The starting design is a nanobody of 117 residues, set against a winged helix-turn-helix DNA-binding protein from Halobacteria.

Target sequence: MRHSGTWMTVWDDRILEYIREKEGAAVGEISDSEGVRVSQPTVSRRCQKLAEHGLLTPLGNGVYVITDEGIAYLDEEYDAEAGAYMNAGEQNGPTASGQEKTNG

Starting nanobody: EVQLVESGGGLVQPGGSLTLSCAASGFTFSAAILAWYRQAPGKKRELVAYIRRSGSPSYMKSVKGRFTISRDNAKNSVYLQMNSLRAEDTAVYYCAAPSLITSILYWGQGTLVTVSS

A model of the two together, with the target as the first chain:
């Protein structure tokens, strides 16, 4: 299960998946895809929010590419609520006891 | 260290053509998306075109049909062929590569293109 943030919507996963697959996409292209069934203004707002949280990089003119954090989120390796990699720095020890995961 | 070095800018008449080149180093070029940006005097820097790892290009509306982006992974280079140049294409052109490790775009120093009669 992906570790989503309370700030995310169900369409955020679809947007990230599309951009990962296409290796870069404009909001108009995303909104026209079969897997993202929301308006272009809604896609634009979600892409901006995803970029604010470090999951996308904006290239300008509504074009976005996915970050390593965005890929890691899709692969269940990044906690989008905490803004941190799962097991980053290990559970070592220090222990990060109780810090290992945050889950929505 | 990431380096991007643009070349090929100059003065050209309206309707003319020019090819920009960008030599890249310090990262795995074949794994990167490459882009060209431009900044006209008094304006914000704007995306012009980008090219995917596969070589598939995308263009902003203002340049589509006139500009062609291409890449040569063997030479770690990306190119912008500019045809049918107009006065509004006058700008400093920048080569860029988004960092997939961080949300940072690395920039070159830029090359000036002036379209003037």
């Amino acid at each position: 299960m992906r570790h989503s943030g309370t700030w995310m919507t169900v369409w955020d996963d679809r947007i990230l998946e599309y951009i990962r697959e296409k290796e870069g996409a404009a909001v108009g292209e995303i909104s026209d895809s079969e897997g993202v069934r929301v308006s272009q203004p809604t896609v634009s707002r979600r892409c901006q929010k995803l970029a604010e949280h470090g999951l996308l990089t904006p290239l300008g003119n509504g074009v976005y590419v996915i970050t390593d954090e965005g890929i890691a989120y899709l692969d269940e390796e990044y906690d989008a609520e905490a803004g941190a990699y799962m097991n980053a720095g290990e559970q070592n020890g220090p222990t990060a006891s109780g810090q290992e995961k945050t889950n929505g | 260290e990431v380096q991007l070095v643009e070349s090929g800018g100059g003065l050209v008449q309206p309707g003319g053509s020019l090819t920009l080149s960008c030599a890249a180093s310090g990262f795995t070029f074949s794994a990167a998306i490459l882009a060209w940006y431009r900044q006209a005097p008094g304006k914000k820097r704007e995306l012009v075109a980008y090219i995917r790892r596969s070589g598939s290009p995308s263009y902003m509306k203002s340049v589509k049909g006139r500009f062609t982006i291409s890449r040569d992974n063997a030479k770690n280079s990306v190119y912008l062929q500019m045809n049918s140049l107009r006065a509004e294409d006058t700008a400093v052109y920048y080569c860029a590569a988004p960092s997939l490790i961080t949300s940072i775009l690395y920039w070159g120093q830029g090359t000036l293109v002036t379209v003037s009669s």

Every structure here is modeled, and every verdict on binding is a prediction drawn from those models rather than a measurement. Residues are numbered sequentially along each chain, not by an antibody scheme.

The nanobody's CDR2 meets a target loop, where R52 hydrogen-bonds to the backbone of target K22 and G24, and R53 forms a salt bridge with target E23. Nearby, binder I33, Y37, L47, Y50 and P98 cover a hydrophobic patch on the target's strands, made of L59, V63 and V65.

## Candidate 1: R52K/R53K/S103K

Predicted binding after R52K/R53K/S103K hardly moves, so the start remains the working design. In CDR2, the lysines give up the hydrogen bond to target G24 and the salt bridge to target E23. In CDR3, K103 gains a salt bridge with target E69, which may offset those losses.

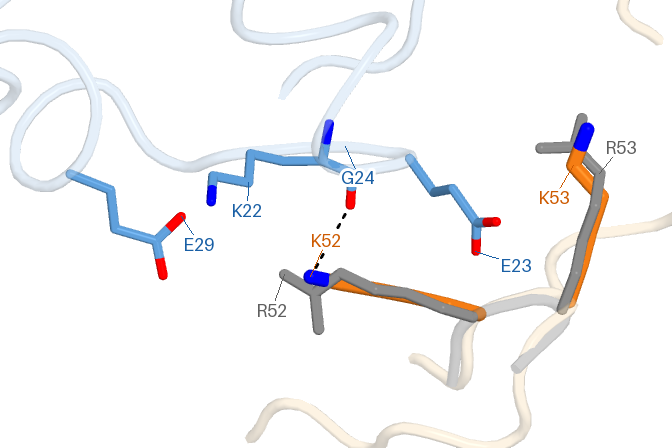
R52K and R53K near target K22, E23 and G24, with old side chains gray, new ones orange and target residues blue. The close-ups each come from a single predicted structure, whose polar contacts are dashed; a bond that most other predictions lack is treated as absent in the text.

## Candidate 2: Y50W

The nanobody carrying Y50W is predicted to outperform the working design, and replaces it. The larger CDR2 ring still lies against target G24, L59 and V63 and now reaches target E23, which also gains a hydrogen bond from binder S54. Either the added reach or the removal of tyrosine's hydroxyl could be helping.

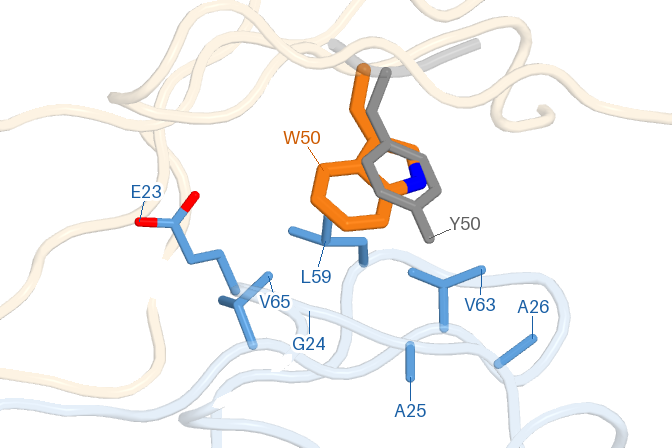
Y50W among target E23, G24, L59 and V63.

## Candidate 3: W50Y/S58D/S99D

W50Y/S58D/S99D is likely very detrimental to binding and is dropped. The model finds no reliable placement, so there are no new contacts to read. The candidate undoes the previous gain and adds negative charge at two positions that had little contact, but the blame cannot be divided.

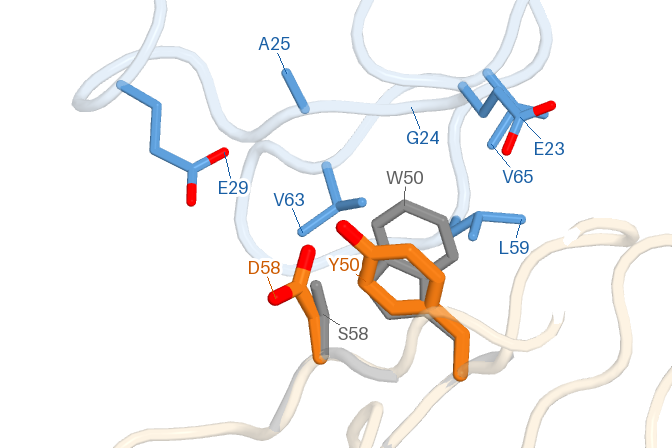
W50Y and S58D laid onto the earlier pose, near target E23, E29, L59 and V63.

## Candidate 4: R52F/L100D

The R52F/L100D variant is predicted to bind far worse and is set aside. Again the pose is uncertain. Phenylalanine cannot supply arginine's hydrogen bonds to the target loop, a plausible cost, though changing CDR3's L100, which lay against target D68, may also matter.

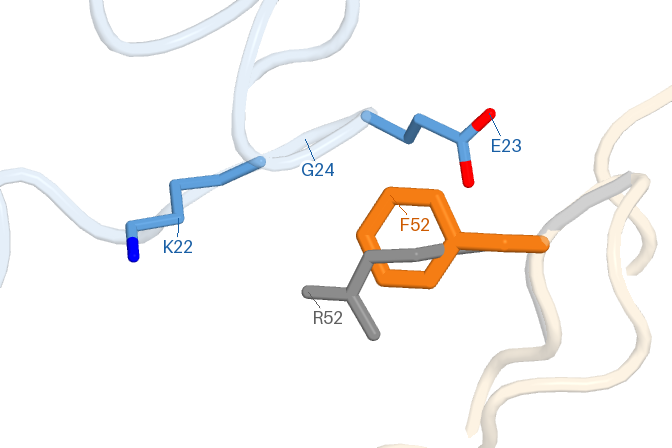
R52F laid onto the earlier pose, beside target K22, E23 and G24.

## Candidate 5: W50F

In the model, W50F leaves binding about level, and W50 stays. Phenylalanine holds on to target G24, L59 and V63 but no longer reaches target E23. That contact therefore seems dispensable, and tyrosine's drawback may be its polar hydroxyl beside a hydrophobic patch.

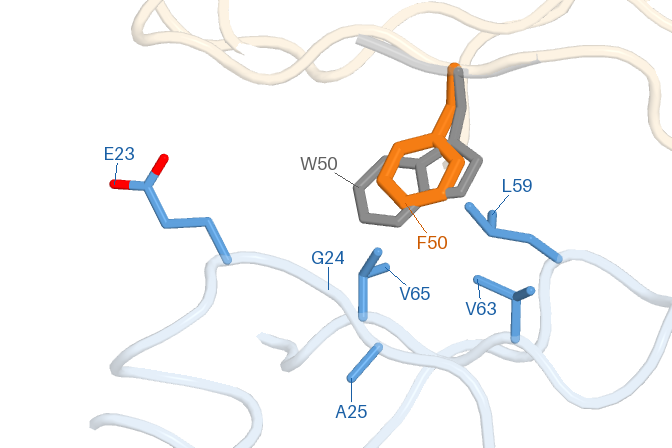
W50F with target E23, G24, L59 and V63.

## Candidate 6: L105V

With L105V, the nanobody roughly matches the working design in predicted binding, so leucine is retained. This CDR3 residue only grazes target P58 and L59, and the shorter valine loses that marginal contact at no apparent cost.

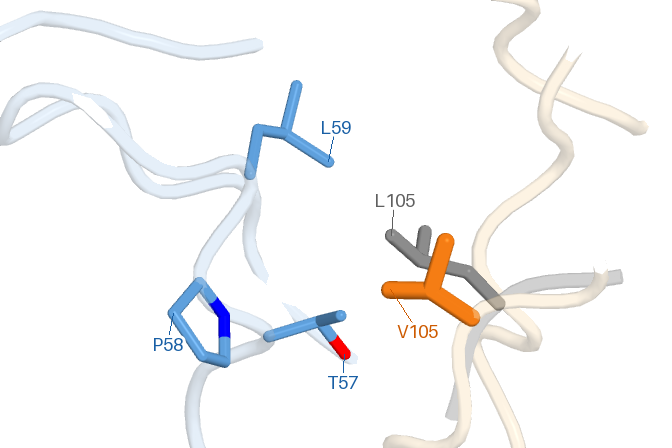
L105V near target T57, P58 and L59.

## Candidate 7: A31S/I101K

A31S/I101K is likely beneficial for binding, and both substitutions are kept. The contacts do not explain why: position 31 in CDR1 makes no lasting contact, and position 101 in CDR3 only brushes the target before and after. Lysine may be attracted to the acidic target D68 and E69, but neither substitution is tested alone.

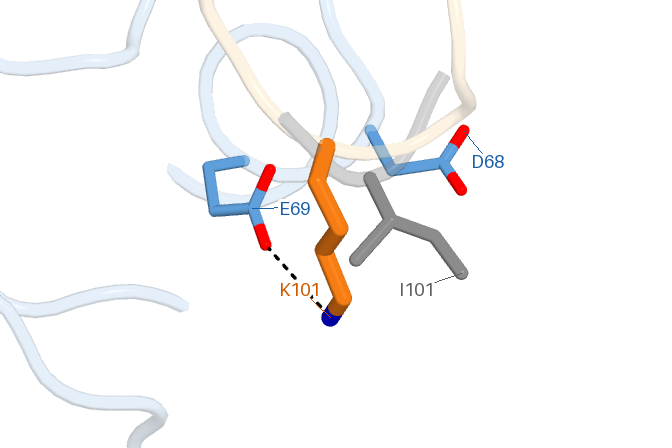
I101K near target D68 and E69.

## Candidate 8: R52N

The R52N variant binds far worse in the model, so R52 stays. Arginine hydrogen-bonds to the backbone of target K22, E23 and G24, whereas asparagine bonds only to E23. Binder W50 and S54 also lose their contacts with that glutamate. Spanning this loop appears to take a long, positively charged hydrogen-bond donor.

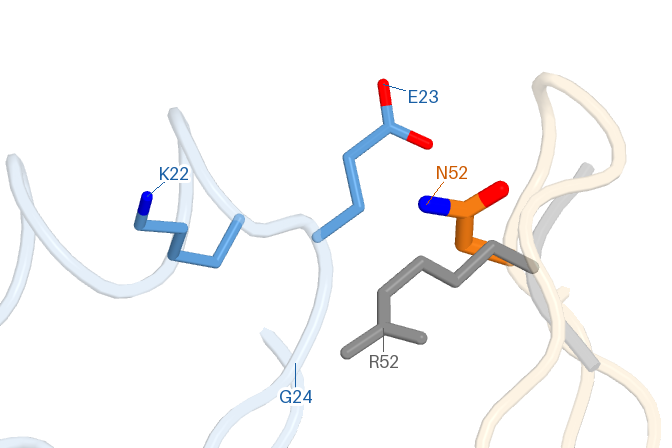
R52N beside target K22, E23 and G24.

## Candidate 9: P98Y

Computed binding rises with P98Y, which joins the working design. Like proline, this CDR3 tyrosine rests on target T57 and V65, but it adds hydrogen bonds to target T57 and the backbone of target I66.

The pose shifts too: binder R53 bridges to target E23, S103 meets target T67 and L105 meets target L59, while binder S54 and M60 lose contacts. The benefit may come from both the new bonds and the new seating.

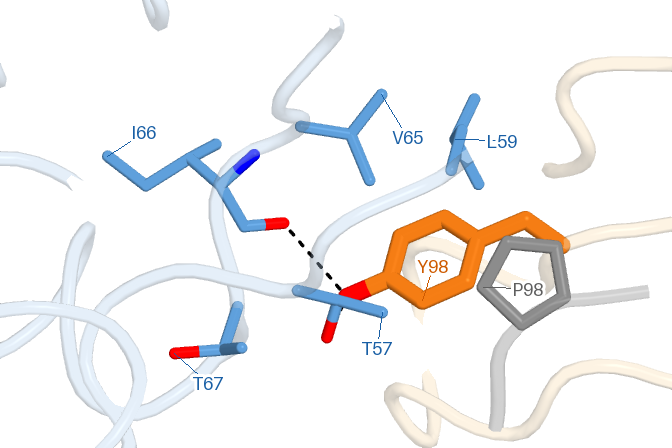
P98Y among target T57, V65 and I66.

## Candidate 10: Y98S

Carrying Y98S, the nanobody is expected to underperform the working design, which keeps Y98. Serine scarcely reaches target T57 and V65, tyrosine's hydrogen bonds vanish, and the pose shifts, breaking R53's salt bridge to target E23. A hydroxyl apparently helps here only on a side chain long enough to deliver it.

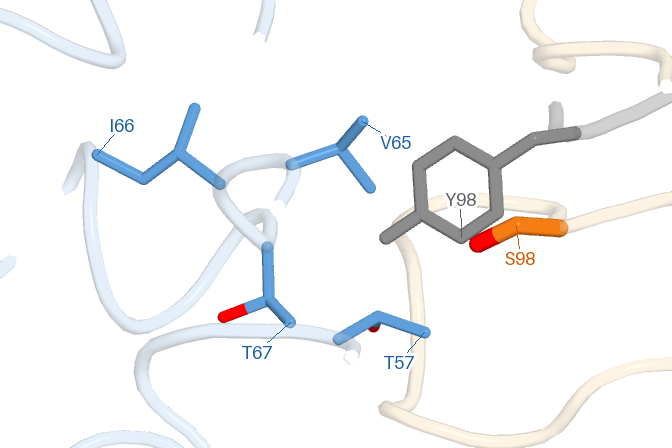
Y98S near target T57, V65 and I66.

## Candidate 11: W50Y/Y98S

W50Y/Y98S is likely to harm binding severely and is discarded. S98 again loses tyrosine's hydrogen bonds, while Y50 trades contact with target E23 for target L59. The drop exceeds that of Y98S alone, supporting the idea that tyrosine suits position 50 poorly.

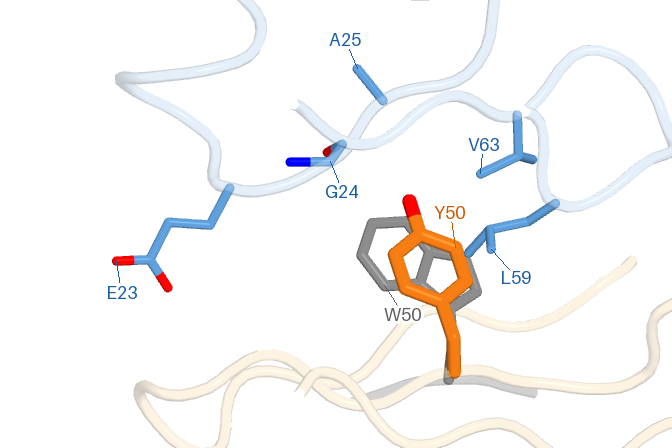
W50Y beside target E23, G24, L59 and V63.

## Candidate 12: K101S/S103I

The K101S/S103I variant has far weaker predicted binding and is not kept. Position 101 remains at the fringe, though it loses its charge. Isoleucine cannot reproduce S103's hydrogen bond to the backbone of target D68, and binder Y98 loses its hold on target V65 and I66. The contacts point toward position 103, but either substitution could contribute.

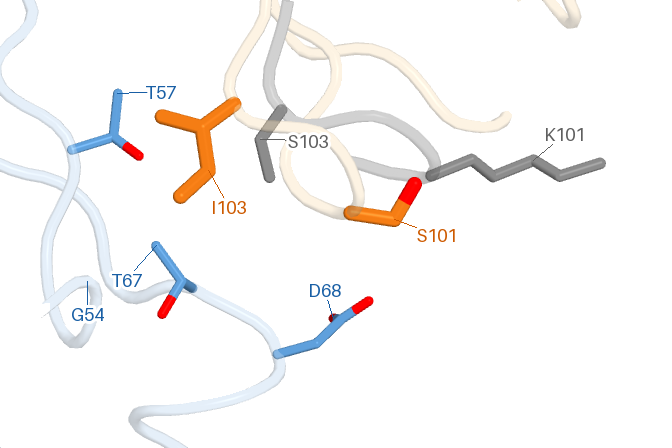
S103I and K101S near target T57, T67 and D68, with the old binder laid onto the new pose.

## Candidate 13: S103T

Modeled binding falls after S103T, so serine stays. Threonine still sits against target T67 but loses the hydrogen bond to the backbone of target D68. Its extra methyl group may keep the hydroxyl from lining up.

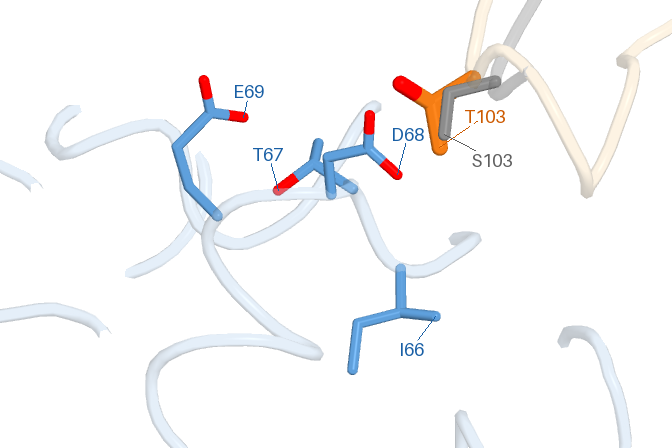
S103T beside target T67, D68 and E69.

## Candidate 14: F29I/W50F/S58D

The nanobody with F29I/W50F/S58D beats the working design in predicted binding, and all three substitutions carry forward. I29 in CDR1 has no stable target contact, F50 keeps target G24 and V63 but releases target E23, and D58 in CDR2 sits near the like-charged target E29.

None of this obviously explains a gain. The effect may be indirect, since binder I33 and L100 now touch target E23, and S103 adds a hydrogen bond to target D68. No single substitution can take the credit.

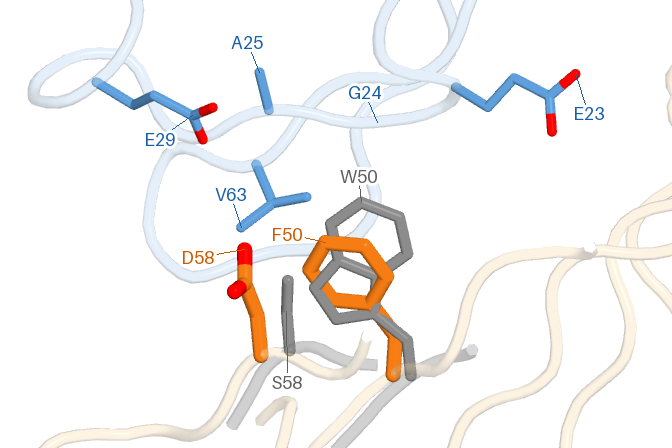
W50F and S58D with target E23, G24, E29 and V63.

## Candidate 15: R52N/S103D

R52N/S103D is expected to be very damaging to binding and is rejected. N52 loses the hydrogen bond to the backbone of target G24. D103 still bonds to the backbone of target D68 but brings negative charge close to target D68 and E69. Repulsion is plausible, although R52N was already very costly alone.

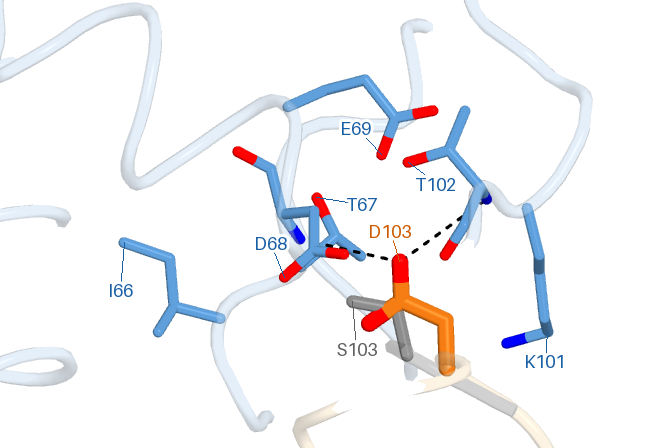
S103D near target T67, D68 and E69.

## Candidate 16: I29F/Y98P/K101L

The I29F/Y98P/K101L variant is computed to bind far worse, leaving the working design unchanged. Proline cannot hydrogen-bond to the backbone of target I66, and as the pose shifts, binder L47 leaves target G60 and V63. Neither F29 nor L101 makes a lasting contact. Losing Y98 is a likely cause, but it is not isolated here.

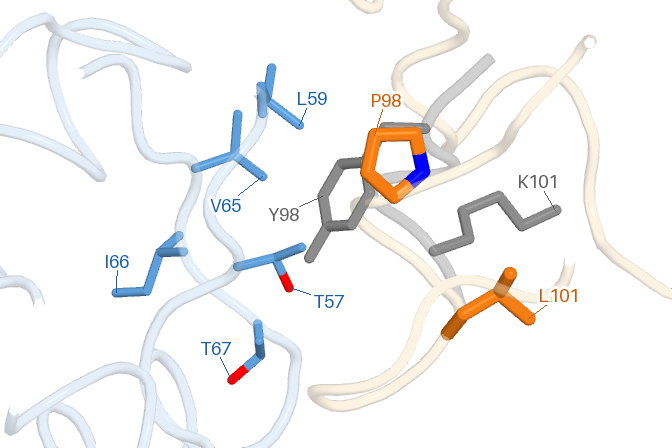
Y98P and K101L with target T57, L59, V65 and I66.

## Candidate 17: R53G/Y98A

Predicted binding drops sharply after R53G/Y98A, and neither substitution is adopted. Glycine removes the salt bridge with target E23, while alanine loses touch with target T57, V65 and I66. The pose shifts, and S103 loses its bond to the backbone of target D68. New backbone hydrogen bonds from binder L100 and K101 apparently cannot compensate.

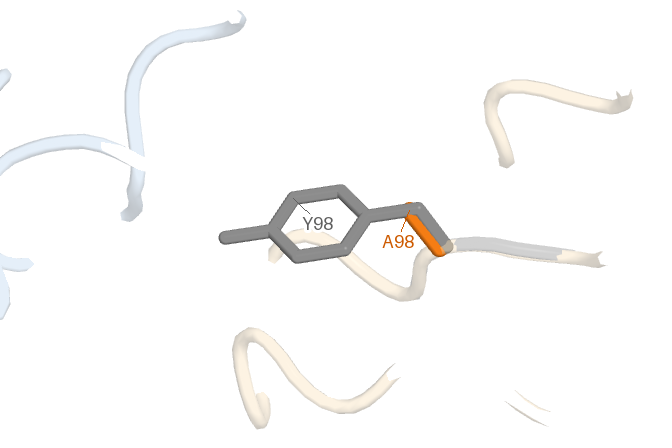
Y98A with the old binder laid onto the new pose and no target residue close enough to draw.

## What the predictions favor

The best design overall is candidate 14, which carries F29I/A31S/Y50F/S58D/P98Y/I101K relative to the start. It is predicted to bind far better, with a confidently modeled interface.

Final nanobody: EVQLVESGGGLVQPGGSLTLSCAASGFTISSAILAWYRQAPGKKRELVAFIRRSGSPDYMKSVKGRFTISRDNAKNSVYLQMNSLRAEDTAVYYCAAYSLKTSILYWGQGTLVTVSS

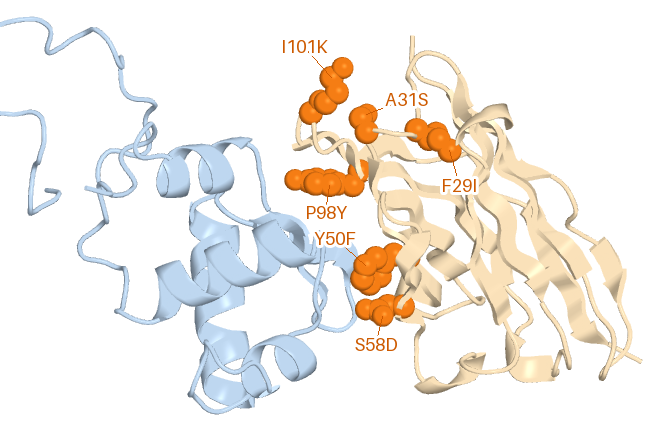
The final complex, with the target pale blue, the binder pale orange and side chains that differ from the start as orange spheres.

Along the target's strands, the predictions favor hydrophobic cover. Binder I33, Y37 and L47 provide it, though none is varied. Position 50 does best with phenylalanine or tryptophan, and position 98 with a tyrosine that both lies on target T57 and V65 and reaches the backbone of target I66.

Around that patch, they favor well-placed polar groups: R52 for the backbone of the target's K22 to G24 stretch, R53 for target E23 and, once Y98 is present, a small serine at 103 for target D68. Lysines at these three positions are tolerated together in the starting design. Binder I29, S31, D58 and K101 arrive in groups, so their individual worth is unknown.

The models argue against tyrosine at 50, short side chains at 52 or 98, and branched ones at 103. Added negative charge near target D68 and E69 also looks risky, although it is only tried alongside other substitutions.